User: The target is a DUF4936 family protein from Undibacterium, and the binder is a nanobody.

Target: MDCYIYYKAPEASSRQVQVCVQRLFRYLLDHHAVMNNAPLQMPILQRRPESEHGVQTWMEVYRNIPENFAHLAQDAAIASGIIEFLVGDRRLEYFIDADGN

Starting nanobody: QVQLQESGGGLVQPGGSLRLSCAASGDTFSIFNRGWYRQAPGHQRELVAVKSYSGYTYYTESVKGRFTISRDNARKMVYLQMNSLKPEDTAVYYCNAIPIDGKYPRDEFYSYWGQGTQVTVSS

Structure prediction before any mutation:
């Protein structure tokens, strides 16, 4: 199961978003390895190339997430400071491979 | 450069209360989110609570309803009121500060940490 987390932030905050996400990924990697007996696959930060009215859309991509990932991800996001830079909500969507994997 | 100092830890019986304090000092022109973390032996340091500069408040699930974070920006203080304490709350408690404004140093991944204060809950 994979998780995609997306949100918007002002273009002027682009560096701050990236710094916060690096803290966020560090928190997740440290806690996942201890809690779930296997390391979390390396997460990826992406953004849309376009900006709408000075606002960028960002996406965090997590492959093969553990159970209880949502709680861990919320703690990590708060610990990172990223919430201070968002426009609107931070949304999570879950996907599996089309064949059920 | 910011220095953080925790105080108020100690030994308390289950069901008891403690109030932790964290003072910030040094050159503190930056705007910070302030938080409390804890680390029990053999565990990773985990988030307990955050009081953001903008006023957002967060508690990890295991402490909701029992712990209260507050901050005094003028005195550069953050507090953690811990009520209905349980043996599983036993840990070293750390306060932290994350810069969210101003110029960042080259090592912008760093947050500031205190030295920790021991909280022990046992009969």
């Amino acid at each position: 199961m994979d998780c995609y987390i997306y949100y918007k932030a002002p273009e002027a905050s682009s560096r701050q978003v990236q710094v916060c996400v690096q803290r966020l990924f560090r928190y997740l990697l440290d806690h996942h390895a201890v809690m779930n007996n296997a390391p979390l696959q390396m997460p990826i930060l992406q953004r849309r190339p376009e900006s709408e009215h000075g606002v960028q859309t960002w996406m965090e991509v997590y492959r093969n997430i553990p159970e209880n990932f949502a709680h861990l991800a919320q703690d990590a996001a708060i610990a990172s400071g990223i919430i201070e830079f968002l426009v609107g909500d931070r949304r999570l969507e879950y996907f599996i491979d089309a064949d059920g994997n | 450069q910011v220095q953080l100092q925790e105080s108020g830890g100690g030994l308390v019986q289950p069901g008891g209360s403690l109030r932790l304090s964290c003072a910030a000092s040094g050159d503190t022109f930056s705007i910070f989110n302030r938080g409390w973390y804890r680390q029990a032996p053999g565990h990773q340091r985990e988030l307990v609570a955050v009081k953001s500069y903008s006023g957002y408040t967060y508690y990890t699930e295991s402490v909701k309803g029992r712990f209260t974070i507050s901050r005094d920006n003028a005195r550069k203080m953050v507090y953690l009121q811990m009520n209905s304490l349980k043996p599983e709350d036993t840990a070293v408690y750390y306060c932290n500060a994350i810069p969210i404004d101003g110029k960042y140093p080259r090592d912008e991944f760093y947050s500031y940490w205190g030295q920790g204060t021991q909280v022990t809950v046992s009969s």

Where do they meet?

Reply: On a largely helical surface that includes the target's His31, Asp75, Ile78 and Glu84, reached by both the nanobody's framework and its CDR loops. All structures and binding effects here are computed, not measured. Numbering runs sequentially along each chain, and each variant is compared with the baseline, the best design so far.

User: What happens to binding when the nanobody carries Pro99→Tyr?

Reply: Predicted binding deteriorates sharply. This CDR3 proline only grazes the target's Arg23, yet tyrosine leaves no reliable pose. Proline may matter more for loop shape than for contact.

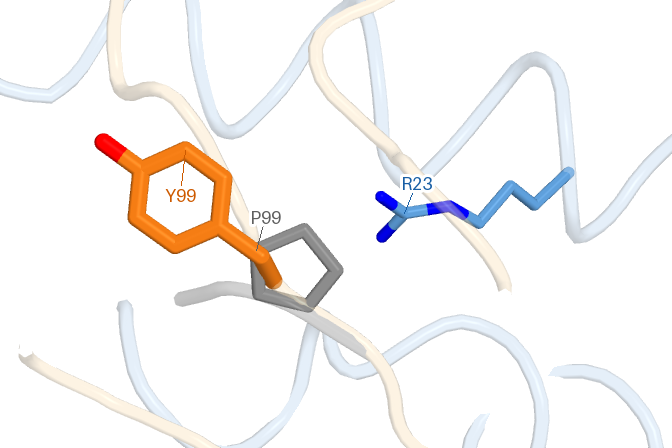
Pro99→Tyr laid onto the earlier pose, with the old side chain gray, the new one orange and target Arg23 blue. Each close-up shows one of several predicted models, with close polar atoms joined by dashes; the text goes by what most predictions agree on, which may be fewer bonds.

User: Any binding benefit from Phe109→Leu?

Reply: No predicted benefit, no harm. In CDR3, Phe109 rests against the target's Val19 and Gln22. The smaller leucine keeps only Val19, suggesting the Gln22 contact is dispensable. Phenylalanine stays.

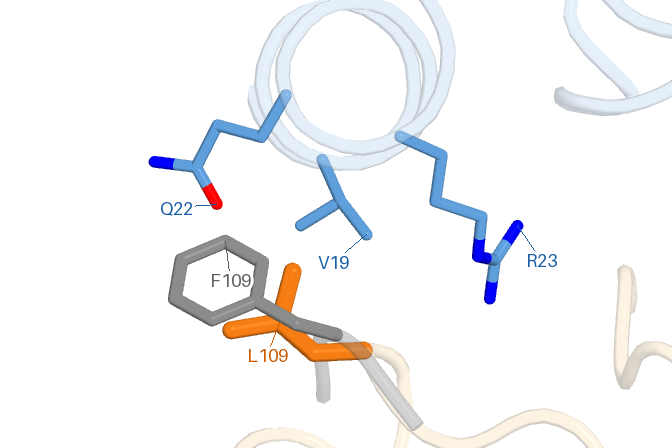
Phe109→Leu with target Val19, Gln22 and Arg23.

User: Gain, loss or no change from Pro99→Gln?

Reply: A large predicted loss. Proline's light touch on target Arg23 again gives way to an uncertain pose. Flexible glutamine fares like bulky tyrosine, which fits a need for proline's backbone constraint.

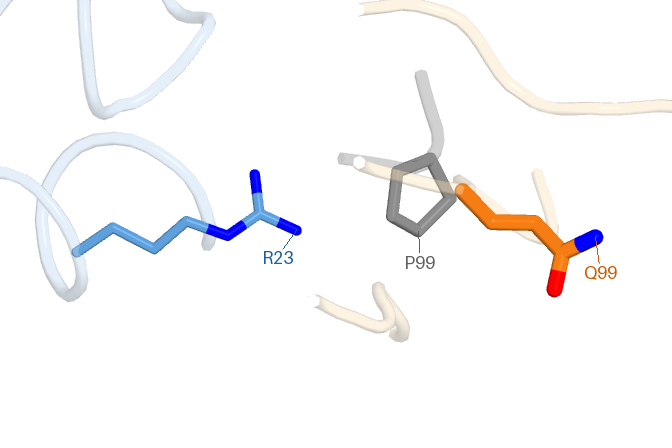
Pro99→Gln laid onto the earlier pose, with target Arg23.

User: Is the Phe109→Met variant a weaker or stronger partner?

Reply: Neither, by prediction, so the baseline stands. Methionine only brushes the target's Val19 and Arg23, where phenylalanine lies against Val19 and Gln22. Close packing here seems to add little.

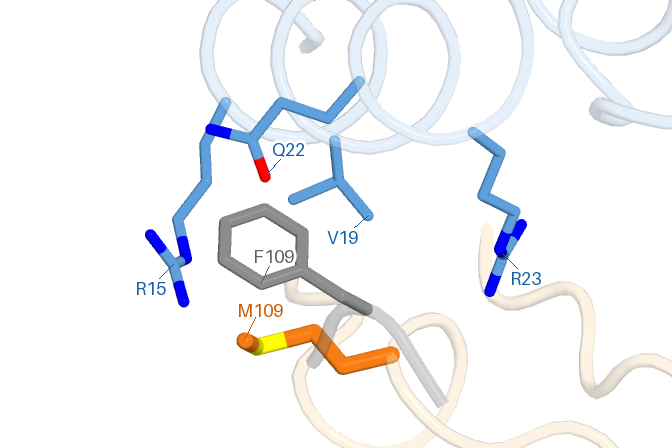
Phe109→Met with target Arg15, Val19, Gln22 and Arg23.

User: Is Ser111→Asp favorable for binding?

Reply: Yes, it is predicted to be favorable, and it joins the baseline. Ser111, in CDR3, has no lasting target contact, whereas negatively charged aspartate forms a salt bridge with the target's Arg23, the likely source of the gain. Elsewhere, hydrogen bonding to target Glu84 shifts from the binder's Ser52 and Ser54 to its Asn33.

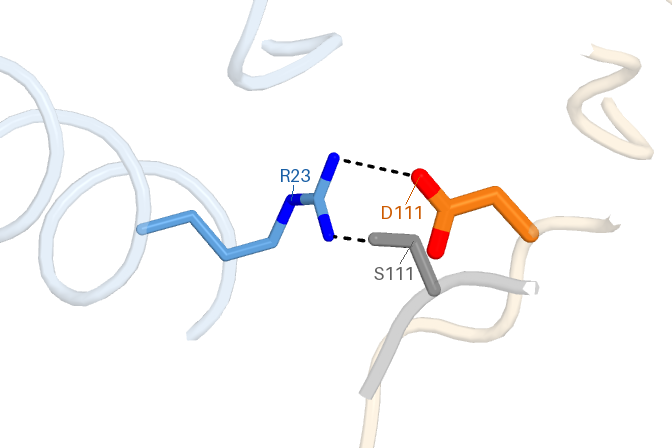
Ser111→Asp with target Arg23.

User: Is the Tyr58→Lys variant a stronger binder than the baseline?

Reply: No, it is predicted to be far weaker. In CDR2, Tyr58 lies against the target's Gln74, Asp75 and Ile78 and hydrogen-bonds to Asp75. Lysine could in principle pair with that aspartate, but no dependable pose emerges. Charge apparently cannot replace tyrosine's fit.

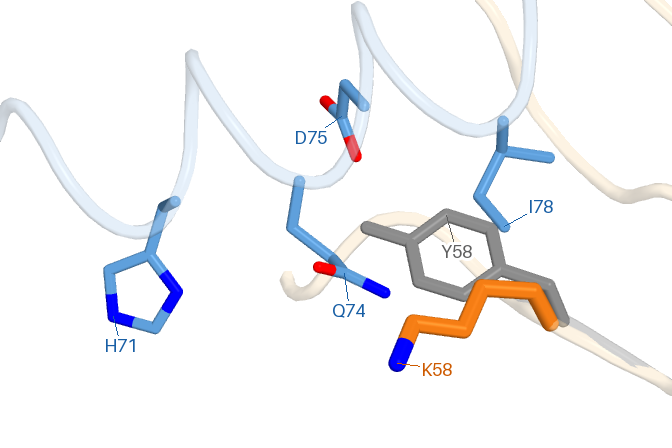
Tyr58→Lys laid onto the earlier pose, with target His71, Gln74, Asp75 and Ile78.

User: What happens to binding with Phe109→Trp?

Reply: It is expected to stay level, so phenylalanine remains. In this baseline, Phe109 meets the target's Cys20 and Arg23, while the larger tryptophan meets Val19, Cys20 and Phe85. The binder's Tyr56 also trades packing against target Ile78 for a hydrogen bond to Glu84. These exchanges may cancel out.

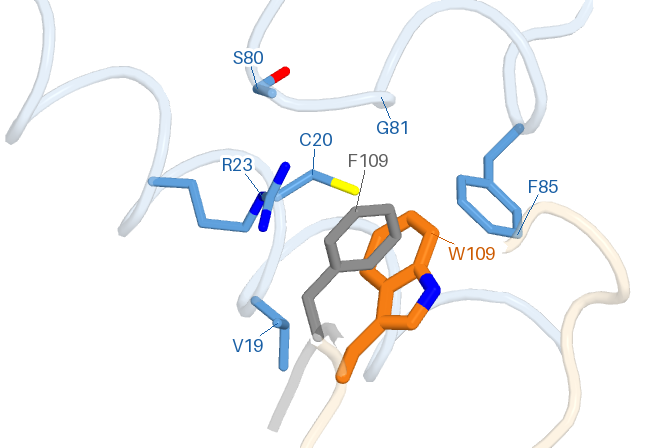
Phe109→Trp with target residues including Val19, Cys20, Arg23 and Phe85.

User: Any benefit from Tyr58→Ala?

Reply: None. It is a major predicted liability. Alanine lacks both the ring that covers the target's Gln74, Asp75 and Ile78 and the hydroxyl available to Asp75, and the nanobody can no longer be placed with confidence.

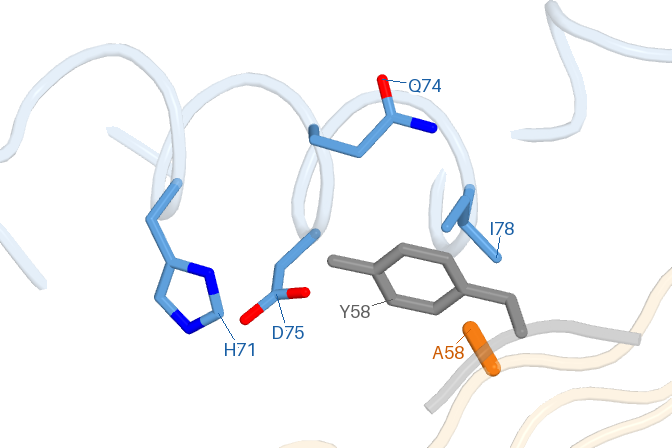
Tyr58→Ala with target His71, Gln74, Asp75 and Ile78.

User: Gain, loss or no change from Asp111→Tyr?

Reply: A predicted loss. Tyrosine leans on the target's Arg23 and hydrogen-bonds to the backbone of Ala79, but gives up the salt bridge. The baseline's bridge between binder Asp107 and target Arg15 also disappears. The new neutral contacts apparently cannot make up for lost charge pairing.

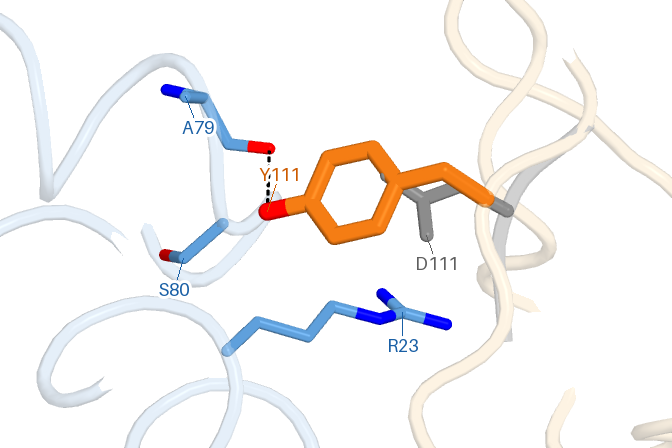
Asp111→Tyr, the old binder laid onto the new pose, with target Arg23, Ala79 and Ser80.

User: Does Asp107→Tyr make a weaker or stronger partner?

Reply: Weaker, the prediction suggests. This CDR3 aspartate sits against the target's Arg15 in a salt bridge, while tyrosine finds no steady partner. Losing that bridge is the likely cause, though hydrogen bonds around target Glu84 also rearrange.

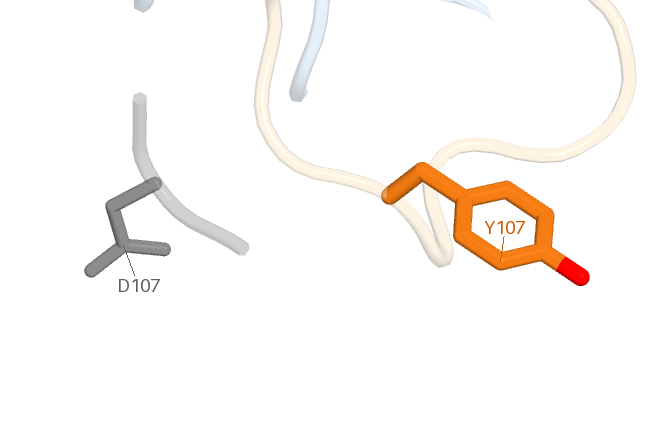
Asp107→Tyr, the old binder laid onto the new pose, with no target residue close enough to draw.

User: Is Asp111→Asn a favorable swap?

Reply: No, it is computed to be unfavorable. Asparagine is about the size of aspartate but uncharged, and the salt bridge to target Arg23 dwindles to a glancing contact. Other contacts shift too, but serine, tyrosine and asparagine all trailing aspartate points to the charge.

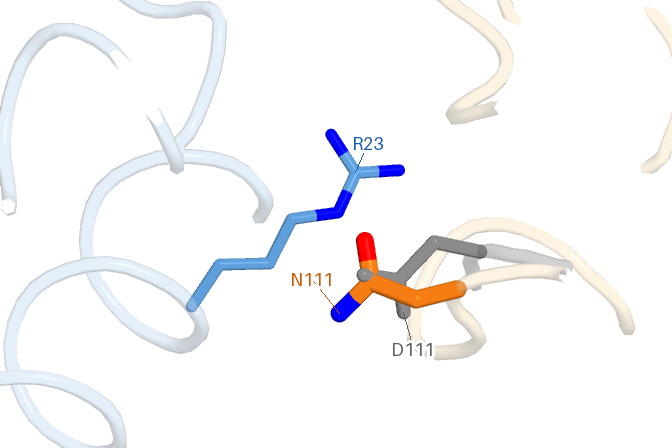
Asp111→Asn, the old binder laid onto the new pose, with target Arg23.

User: Does the Tyr58→Phe variant bind more strongly than the baseline?

Reply: No, predicted binding is much weaker. Phenylalanine keeps the ring and drops only the hydroxyl, yet yields no trustworthy pose. That suggests tyrosine's hydrogen bond to target Asp75 is central.

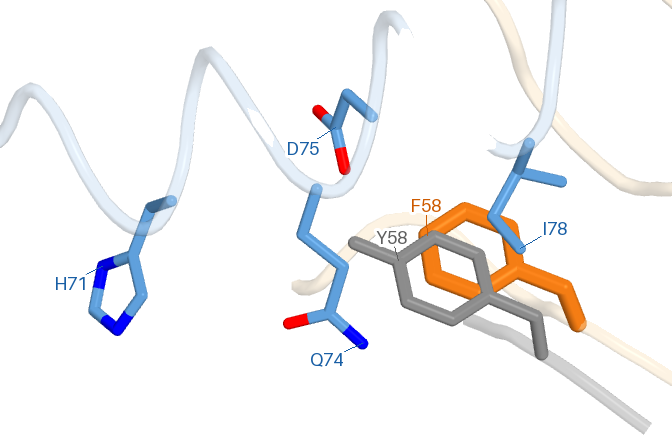
Tyr58→Phe with target His71, Gln74, Asp75 and Ile78.

User: What happens to binding with Ile98→Leu?

Reply: Predicted binding improves greatly, and this variant becomes the baseline. In CDR3, isoleucine just skims the target's Arg23. Leucine also reaches Ala79, Ser80 and Gly81, all lightly, and binder Ser54 regains its hydrogen bond to target Glu84. Branching farther from the backbone may let the loop settle better, but such faint contacts do not explain the size of the gain.

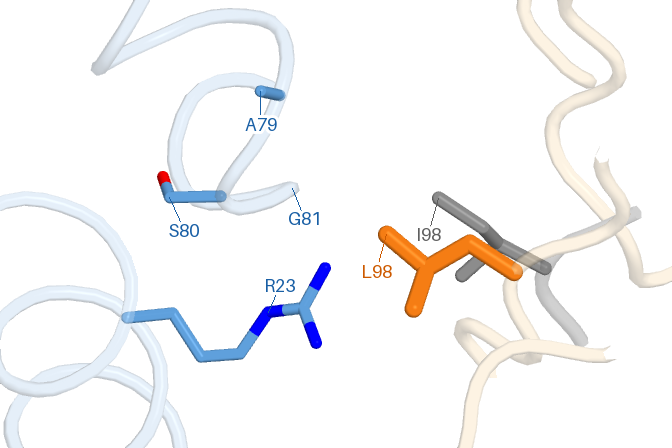
Ile98→Leu with target Arg23, Ala79, Ser80 and Gly81.

User: Any binding benefit from Tyr56→Arg?

Reply: Neither benefit nor harm is predicted, so tyrosine stays. This CDR2 residue rests on the target's Ile78, and arginine rests on Ile83 instead. Its long hydrocarbon stem may supply comparable packing.

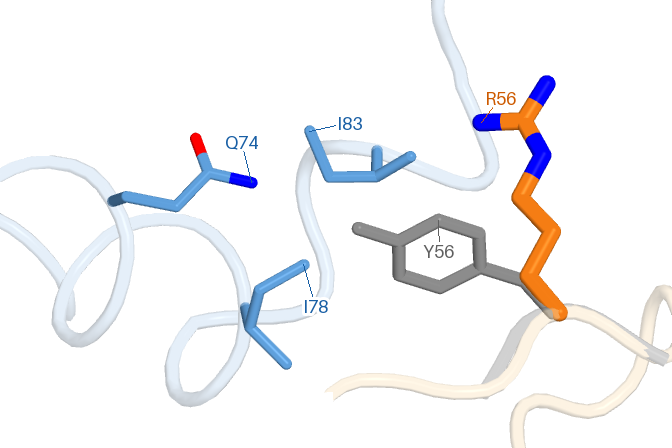
Tyr56→Arg with target Gln74, Ile78 and Ile83.

User: Gain, loss or no change from Tyr58→Thr?

Reply: A large computed loss. Threonine still contacts the target's Ile78 but loses Gln74 and Asp75, including hydrogen bonds to Asp75's side chain and backbone. Binder Tyr56 also slips off Ile78. Threonine has a hydroxyl, but probably on too short a side chain to stand in for tyrosine's.

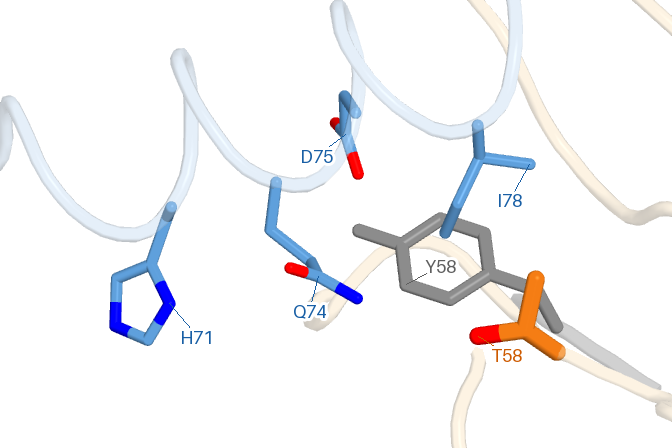
Tyr58→Thr with target His71, Gln74, Asp75 and Ile78.

User: Is the Ser52→Thr variant a weaker or stronger partner?

Reply: Apparently neither, as modelled, and serine stays. Threonine preserves this CDR2 position's hydrogen bond to target Glu84 and adds packing there, while binder Leu47 trades target Asp75 for Ala79. The extra methyl seems merely tolerated.

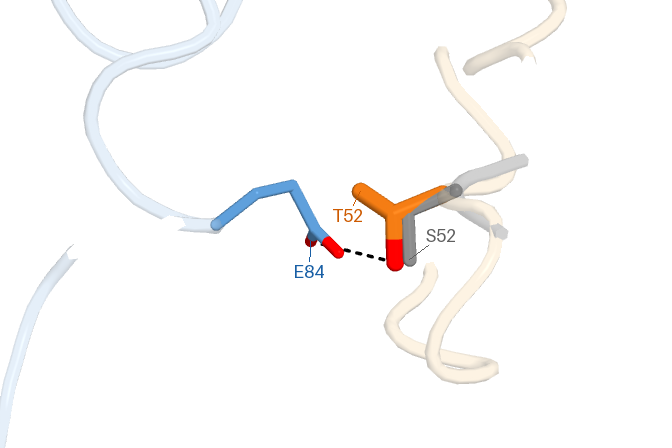
Ser52→Thr with target Glu84.

User: Is Leu98→Trp favorable for binding?

Reply: No, it is predicted to be highly unfavorable. Leucine sits lightly beside the target's Arg23, Ala79, Ser80 and Gly81, whereas tryptophan gives no credible pose. Its double ring is plausibly too large for the space.

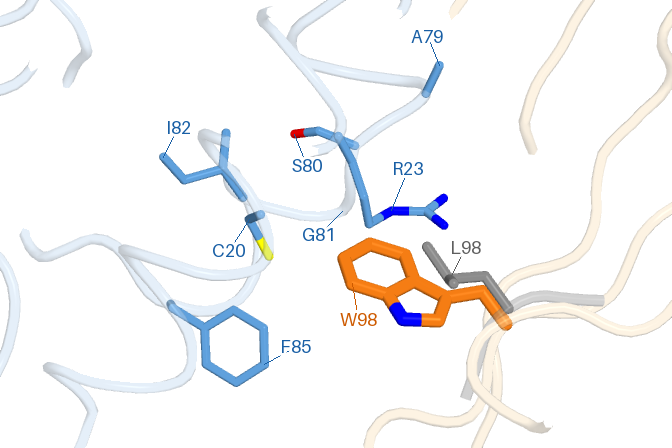
Leu98→Trp laid onto the earlier pose, with target residues including Arg23, Ala79, Ser80 and Gly81.

User: Which design comes out best?

Reply: The one carrying Ile98→Leu + Ser111→Asp. It is predicted to bind far better than the start, with a confidently modelled interface.

Final nanobody: QVQLQESGGGLVQPGGSLRLSCAASGDTFSIFNRGWYRQAPGHQRELVAVKSYSGYTYYTESVKGRFTISRDNARKMVYLQMNSLKPEDTAVYYCNALPIDGKYPRDEFYDYWGQGTQVTVSS

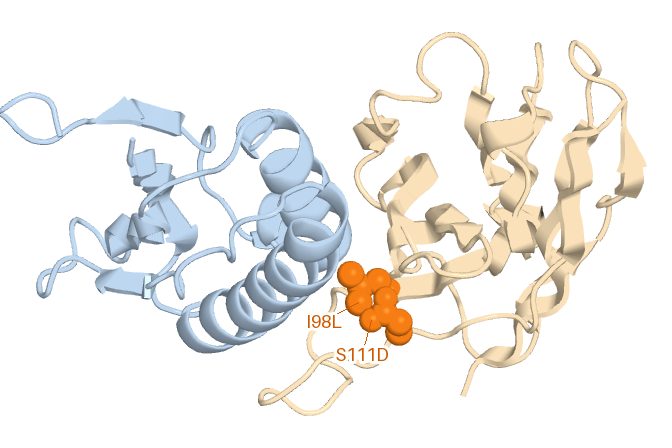
The whole final complex, target pale blue and binder pale orange, with the side chains changed by Ile98→Leu + Ser111→Asp as orange spheres.

User: What does this target want from a binder?

Reply: The predictions favor tyrosine at binder position 58, its ring against the target's Gln74, Asp75 and Ile78 and its hydroxyl within reach of Asp75. In CDR3, they favor aspartates at 107 and 111 to pair with the target's Arg15 and Arg23, leucine at 98 and proline at 99. Small hydroxyl side chains at binder positions 52 and 54 meet target Glu84, and framework residues such as Tyr37 and Leu47 add packing, though no swap tests the framework.

There is latitude for several hydrophobic side chains at binder position 109, arginine at 56 and threonine at 52. The predictions argue against replacing Tyr58, even with phenylalanine, giving up Pro99, neutralizing either aspartate, or putting something as bulky as tryptophan at 98.